The binder covers a stretch of beta strands and neighbouring glycine-rich loops on a bacteriophage protein from an unclassified Acidovorax. It is a 69-residue minibinder with two helices. All structures and changes in binding described here come from computation, not experiment.

Target sequence: MPVTAGTGGGVPNMTLKAWAYVTSAGALVRGFNVASASRAGLGAYQVNFSAAMATAEYVGRVVVVSSASSGVIATVVTNGTGSCKVFPSSGGGGGGGADSAFYVEIYE

Starting binder: SRSIENLLFLAKMNQKGLEKRAAELKAMIKAGKKPKEAAALLKELQEAIVINKKLIQALQKKLKQQQHQ

In silico complex, binder last:
Amino acid sequence: MPVTAGTGGGVPNMTLKAWAYVTSAGALVRGFNVASASRAGLGAYQVNFSAAMATAEYVGRVVVVSSASSGVIATVVTNGTGSCKVFPSSGGGGGGGADSAFYVEIYE
Amino acid sequence: SRSIENLLFLAKMNQKGLEKRAAELKAMIKAGKKPKEAAALLKELQEAIVINKKLIQALQKKLKQQQHQ
Repeated sequence: MPVTAGTGGGVPNMTLKAWAYVTSAGALVRGFNVASASRAGLGAYQVNFSAAMATAEYVGRVVVVSSASSGVIATVVTNGTGSCKVFPSSGGGGGGGADSAFYVEIYE
Repeated sequence: SRSIENLLFLAKMNQKGLEKRAAELKAMIKAGKKPKEAAALLKELQEAIVINKKLIQALQKKLKQQQHQ
């Protein structure tokens, strides 16, 4: 039975539109909907999408891969519709910015 | 898929991370530790902080709309 207009009014979840695994040097290892990645400076990376997001109102989630220790965190922020920026750092706060490999997911 | 509530939580975590990193870079500059590199990255993070605050606001509006349907 198809859902009628009166019963199907929920707000849809955002779905995975891109992901990437990037080395500490900024090399793209694997991805989906990602054309390239680069390291802009110490603990500053850019990930360029193959097909742009529909709007700049997408959300990223990032996991840092570090050989040093647990507790390393990273942040990801939108950079227009065509790319995002990733900023890994130590979760312990002792080293400031840090280069790291990371895995990032983008939802829109 | 992920819910708007889950993504808002992640965006707020990203905000805390950006602000913490910016504070660390400011401390590095004050201490004279790689000040040119730290200043350049701090500029990047300050721009990202502004962008991410706008994203949080947009997600809060979407969540409020979802809760009032």

Residues belong to the binder unless identified as the target's.

The first variant, L55->V, ranks about the same as the starting design, which is kept. In the second helix, L55 lies against target E57, Y58 and V59. The shorter valine reaches only E57, so the other contacts seem dispensable when the side chain stays hydrophobic.

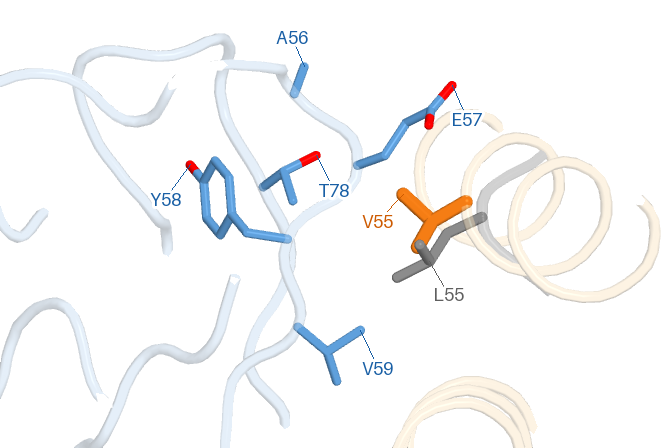
L55->V beside target E57, Y58 and V59, with the old side chain gray, the new one orange and target residues blue. Throughout, dashed lines are the polar contacts of just the one model drawn; the discussion ignores those that don't recur across predictions.

Combining E5->A and R21->S in the first helix gives a large predicted gain, and both swaps are carried forward. Position 5 has no steady target contact in either form. R21 hydrogen-bonds to the backbone of target P88 and rests on target S89 and G97, whereas serine hydrogen-bonds to S89. A small polar group may fit this loop edge more easily, though alanine's preference for helices could also contribute.

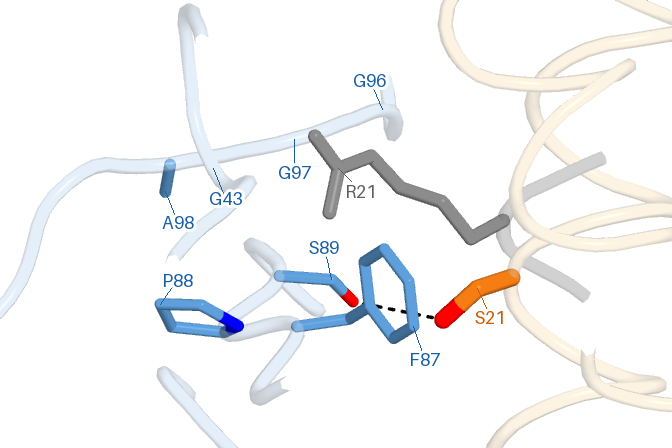
R21->S near target P88, S89 and G97.

With L55->Y and Q66->N, both in the second helix, the design ranks far lower and is set aside. No reliable bound arrangement emerges, so the new contacts are unknown. Tyrosine may be too bulky for leucine's place on target E57, Y58 and V59, and asparagine may be too short to keep the hydrogen bond from Q66 to the backbone of target V11.

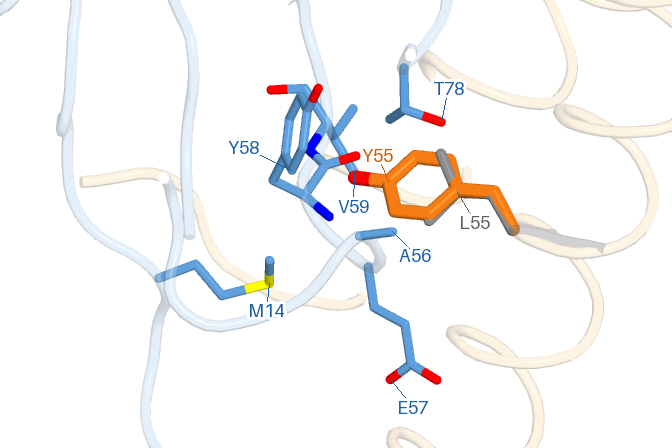
L55->Y overlaid on the earlier design's pose, near target E57, Y58 and V59.

L55->V, now made in the best design so far, leaves the ranking essentially level and is not adopted. Valine again touches only target E57. K62 loses its salt bridge to that residue, while L10 and L59 pick up contacts with target R61 and M14, respectively, perhaps offsetting the loss.

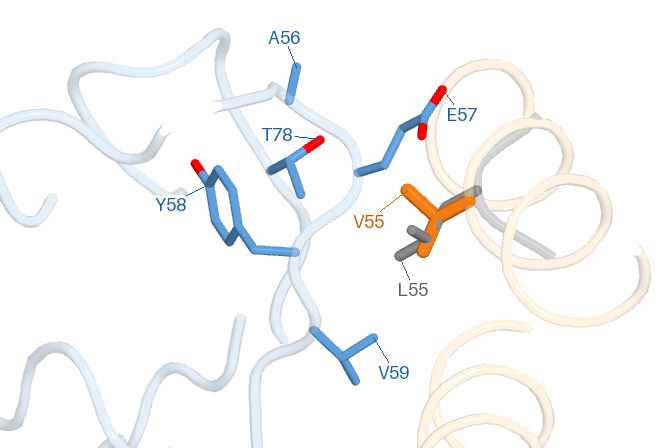
L55->V beside target A56, E57, Y58 and V59.

The single swap L55->Q brings a large predicted loss and is dropped. The model cannot place this binder with confidence. Glutamine is close to leucine in size but ends in a polar amide, which suggests that the patch around target Y58 and V59 needs a nonpolar partner.

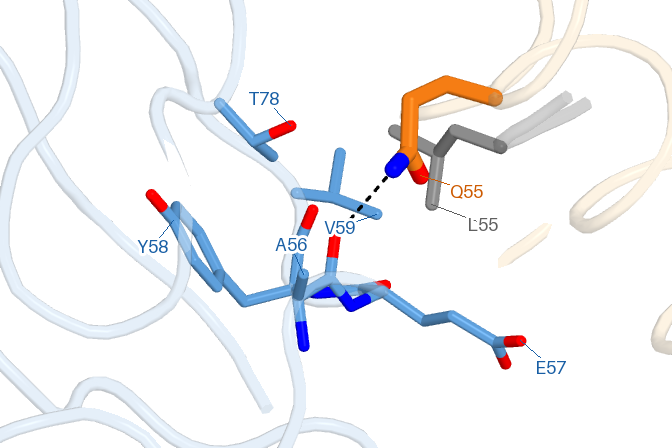
L55->Q near target E57, Y58 and V59.

The variant carrying S1->Q and P35->K ranks lower and is not kept. At the N-terminus, glutamine preserves serine's hydrogen bond to target N13 and adds packing against N13 and T15. Position 35, in the second helix, has no steady target contact before or after. K62 slips off target E57, but the contacts offer no clear explanation.

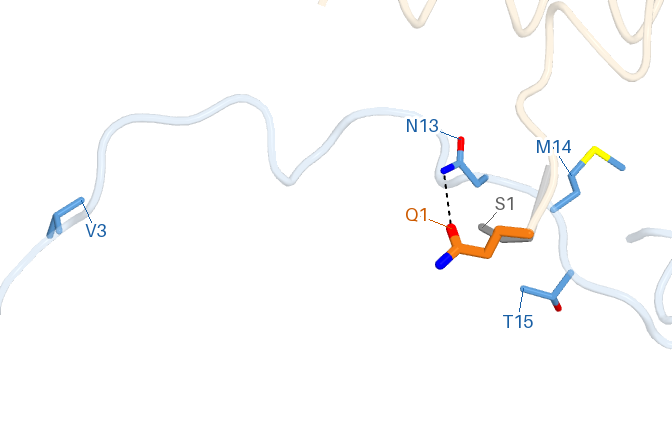
S1->Q near target N13, M14 and T15.

When L59->F and Q66->E are made in the second helix, the modelled interaction gets much weaker, so neither stays. Phenylalanine lies against target E57, giving up leucine's hydrophobic contact with target V59. Glutamate, which lacks glutamine's amide donor, loses the hydrogen bond to the backbone of target V11. The binder's N-terminal contacts also rearrange, and the blame cannot be assigned to one swap.

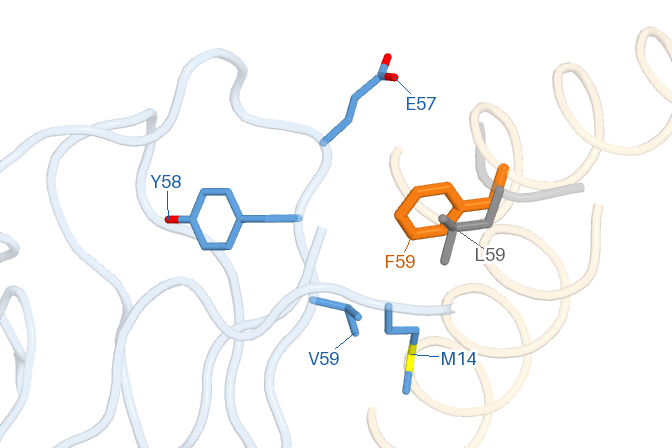
L59->F near target M14, E57 and V59.

E44->D with I51->N, also in the second helix, ranks far worse and is discarded. Aspartate still touches target F87 but loses glutamate's salt bridge to target K85, probably for lack of reach. Asparagine gives up isoleucine's packing on target V77 and only grazes target T78. Either loss could matter.

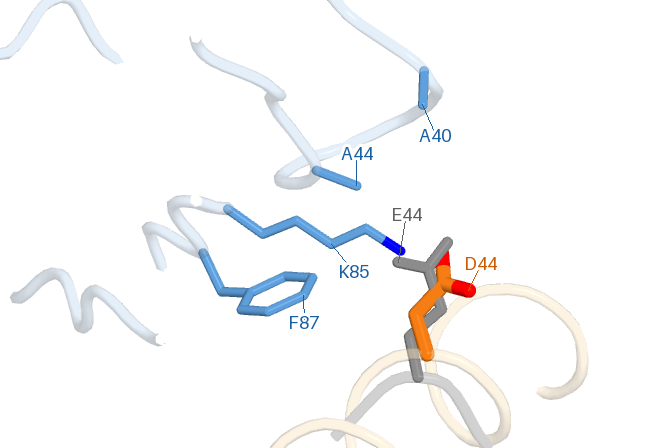
E44->D beside target K85 and F87.

The next variant makes L25->A and M28->A in the first helix. It ranks higher and becomes the best design so far. L25 rests on target G96, and M28 brushes target G95 and G96, while the alanines only skim these glycines. A loop without side chains offers large hydrophobic groups little to grip, so trimming them may ease the fit. Elsewhere, S1 and R2 lose hydrogen bonds to target N13 and M14, and N6 and L10 settle against target M14.

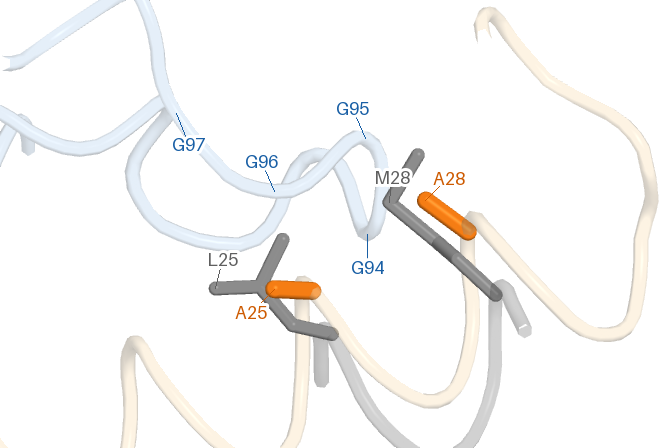
M28->A and L25->A beside target G94, G95, G96 and G97.

L18->M on its own makes the modelled interaction stronger and is carried forward. From the middle of the first helix, leucine touches target T75 and F87. Methionine keeps these contacts and also reaches target V77, plausibly because its longer, unbranched chain follows the strand surface better. The N-terminal hydrogen bonds return, while N6 and L10 leave target M14.

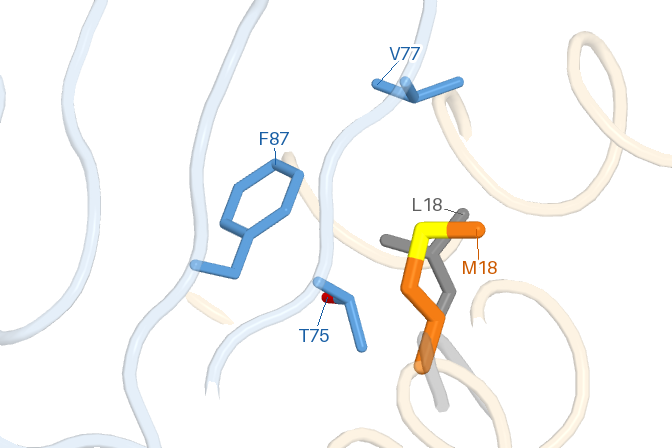
L18->M against target T75, V77 and F87.

Pairing E37->H with Q67->E produces a predicted loss, and the best design so far stands. Both lie in the second helix. Histidine loses glutamate's glancing contact with target L42, and position 67 has no steady partner either way. S21 and E24 lose contacts with target G96, but why these peripheral swaps should cause that is unclear.

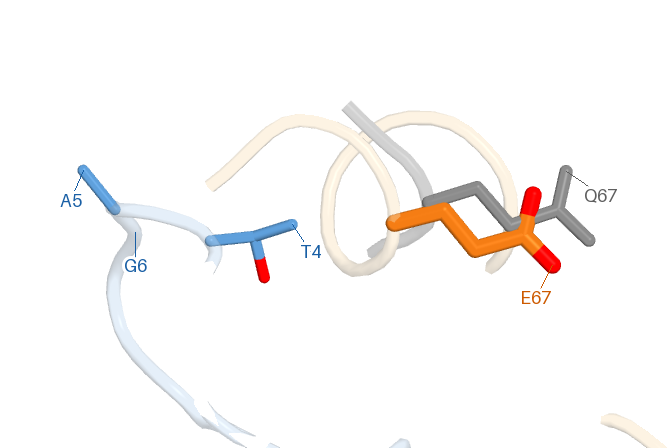
Q67->E near target T4, A5 and G6.

E24->F with Q66->R ranks about the same and is not taken up. In the first helix, E24 touches only target G96, whereas phenylalanine also spreads across target I73, S89, S90 and G91. Arginine loses the hydrogen bond from Q66 to target V11, and the binder shifts position. The swaps may offset each other, or the added packing may be worth little.

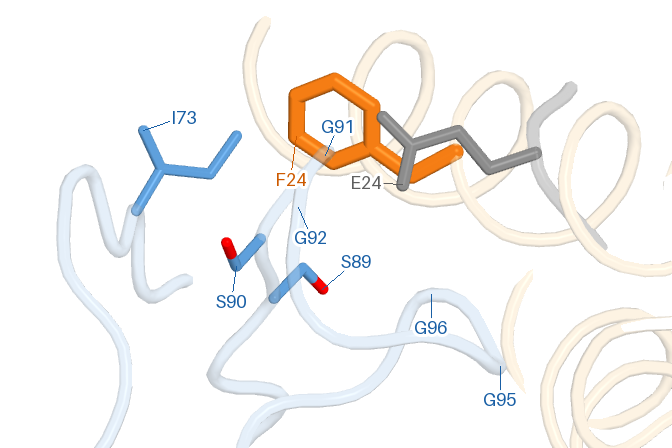
E24->F among target I73, S89, S90, G91 and G96.

A variant with S21->I and L41->K ranks far lower and is set aside. Isoleucine packs against target T75, F87 and S89, but cannot make serine's hydrogen bonds to S89 and the backbone of target G96. In the second helix, L41 rests on G96, while lysine touches F87 and hydrogen-bonds to the backbone of target G43, P88 and G96. These bonds may not repay the cost of drawing a charge out of water.

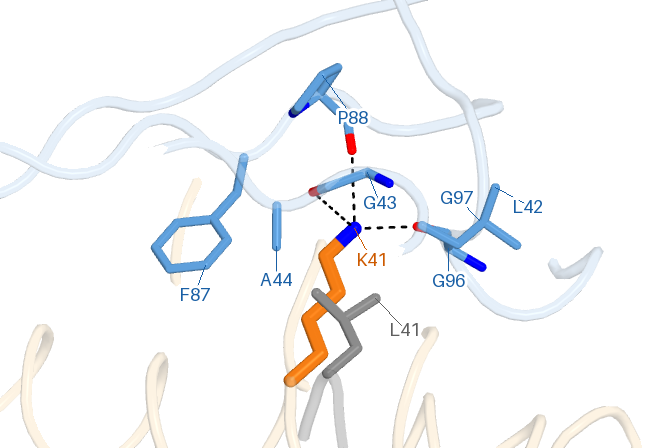
L41->K near target G43, F87, P88 and G96.

For S1->Q together with S21->R, the predicted loss is large, and neither is retained. Glutamine again keeps the hydrogen bond to target N13 and reaches target T15. Arginine bonds to the backbone of target F87 and S89 but lacks serine's link to target G96, and M18 loses its contact with target V77. This fits a preference for a small residue at 21, although the swap at position 1 may share responsibility.

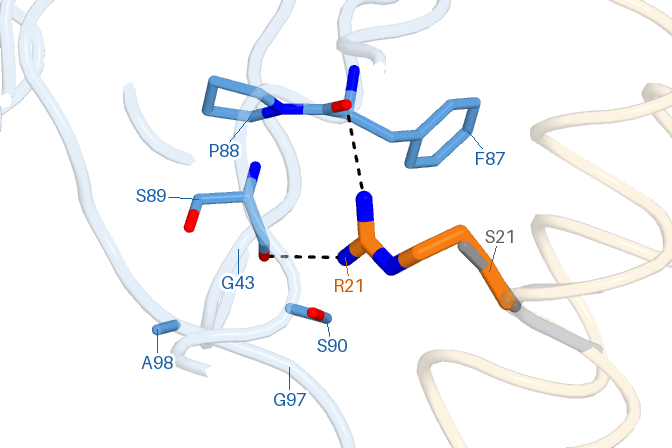
S21->R near target F87, S89 and S90.

N14->F with Q69->L ranks far worse and is also dropped. From the first helix, N14 hydrogen-bonds to the backbone of target G60 and V76. Phenylalanine keeps the packing on target T75 and V76 and adds target V62, but its ring probably leaves those backbone groups without a partner. At the C-terminus, leucine merely trades glutamine's faint contacts with target T7 and G8 for packing on target G9, making position 14 the likelier cause.

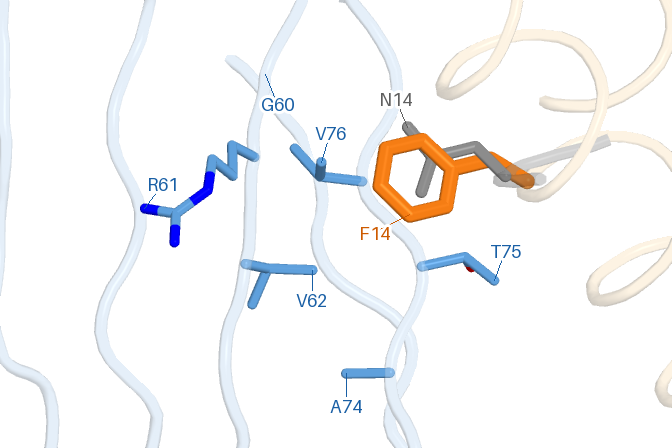
N14->F among target G60, V62, T75 and V76.

With L41->K and Q67->I, the modelled interaction gets much weaker, and the variant is not kept. Lysine leaves leucine's place on target G96 to bond with the backbone of target G43 and P88, while position 67 still makes no steady contact. M18 loses target F87, and S21 loses target G96. Lysine, common to this and an earlier low-ranking variant, is the probable source of disruption, though it is never tested alone.

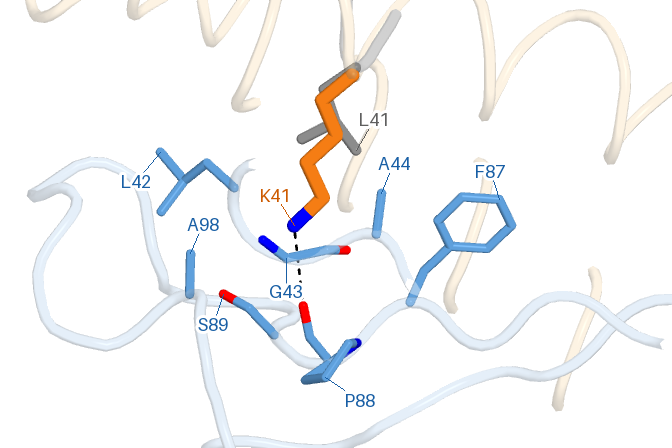
L41->K near target L42, G43, F87 and P88.

The best design overall carries E5->A, L18->M, R21->S, L25->A and M28->A. It ranks far higher than the start, and its interface is predicted with confidence.

Final binder: SRSIANLLFLAKMNQKGMEKSAAEAKAAIKAGKKPKEAAALLKELQEAIVINKKLIQALQKKLKQQQHQ

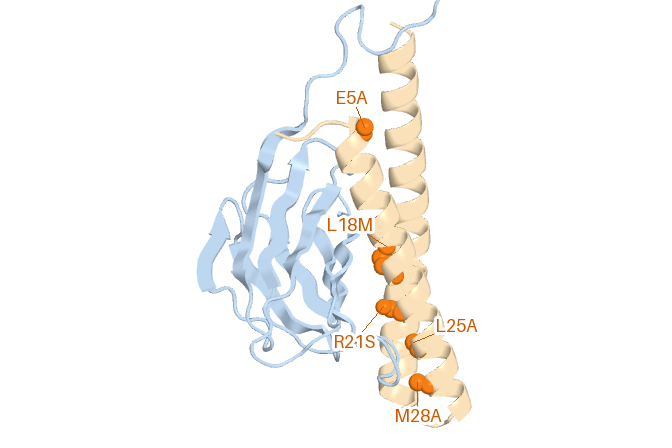
The final complex, with the target pale blue, the binder pale orange and side chains that differ from the start as orange spheres.

Against this target, the predictions favor hydrophobic side chains of moderate size along the strands. Methionine at 18 joins L45, A48 and I51 in covering the patch formed by target T75, V77 and F87. L7, L55 and L59 gather around target V59, with valine tolerated at 55. Polar residues appear useful where they meet a matching partner: N14 at the backbone of target G60 and V76, E44 at target K85, and K62 at target E57. Beside the glycine-rich loop, the favored design has small residues, serine at 21 and alanine at 25 and 28.

The clearest swap to avoid is glutamine at 55. Evidence from paired swaps also argues against aromatic rings at 14, 55 and 59, larger residues at 21, lysine at 41, and the combination of aspartate at 44 with asparagine at 51. Extra contacts alone do not ensure a predicted gain, especially when they displace well-matched hydrogen bonds.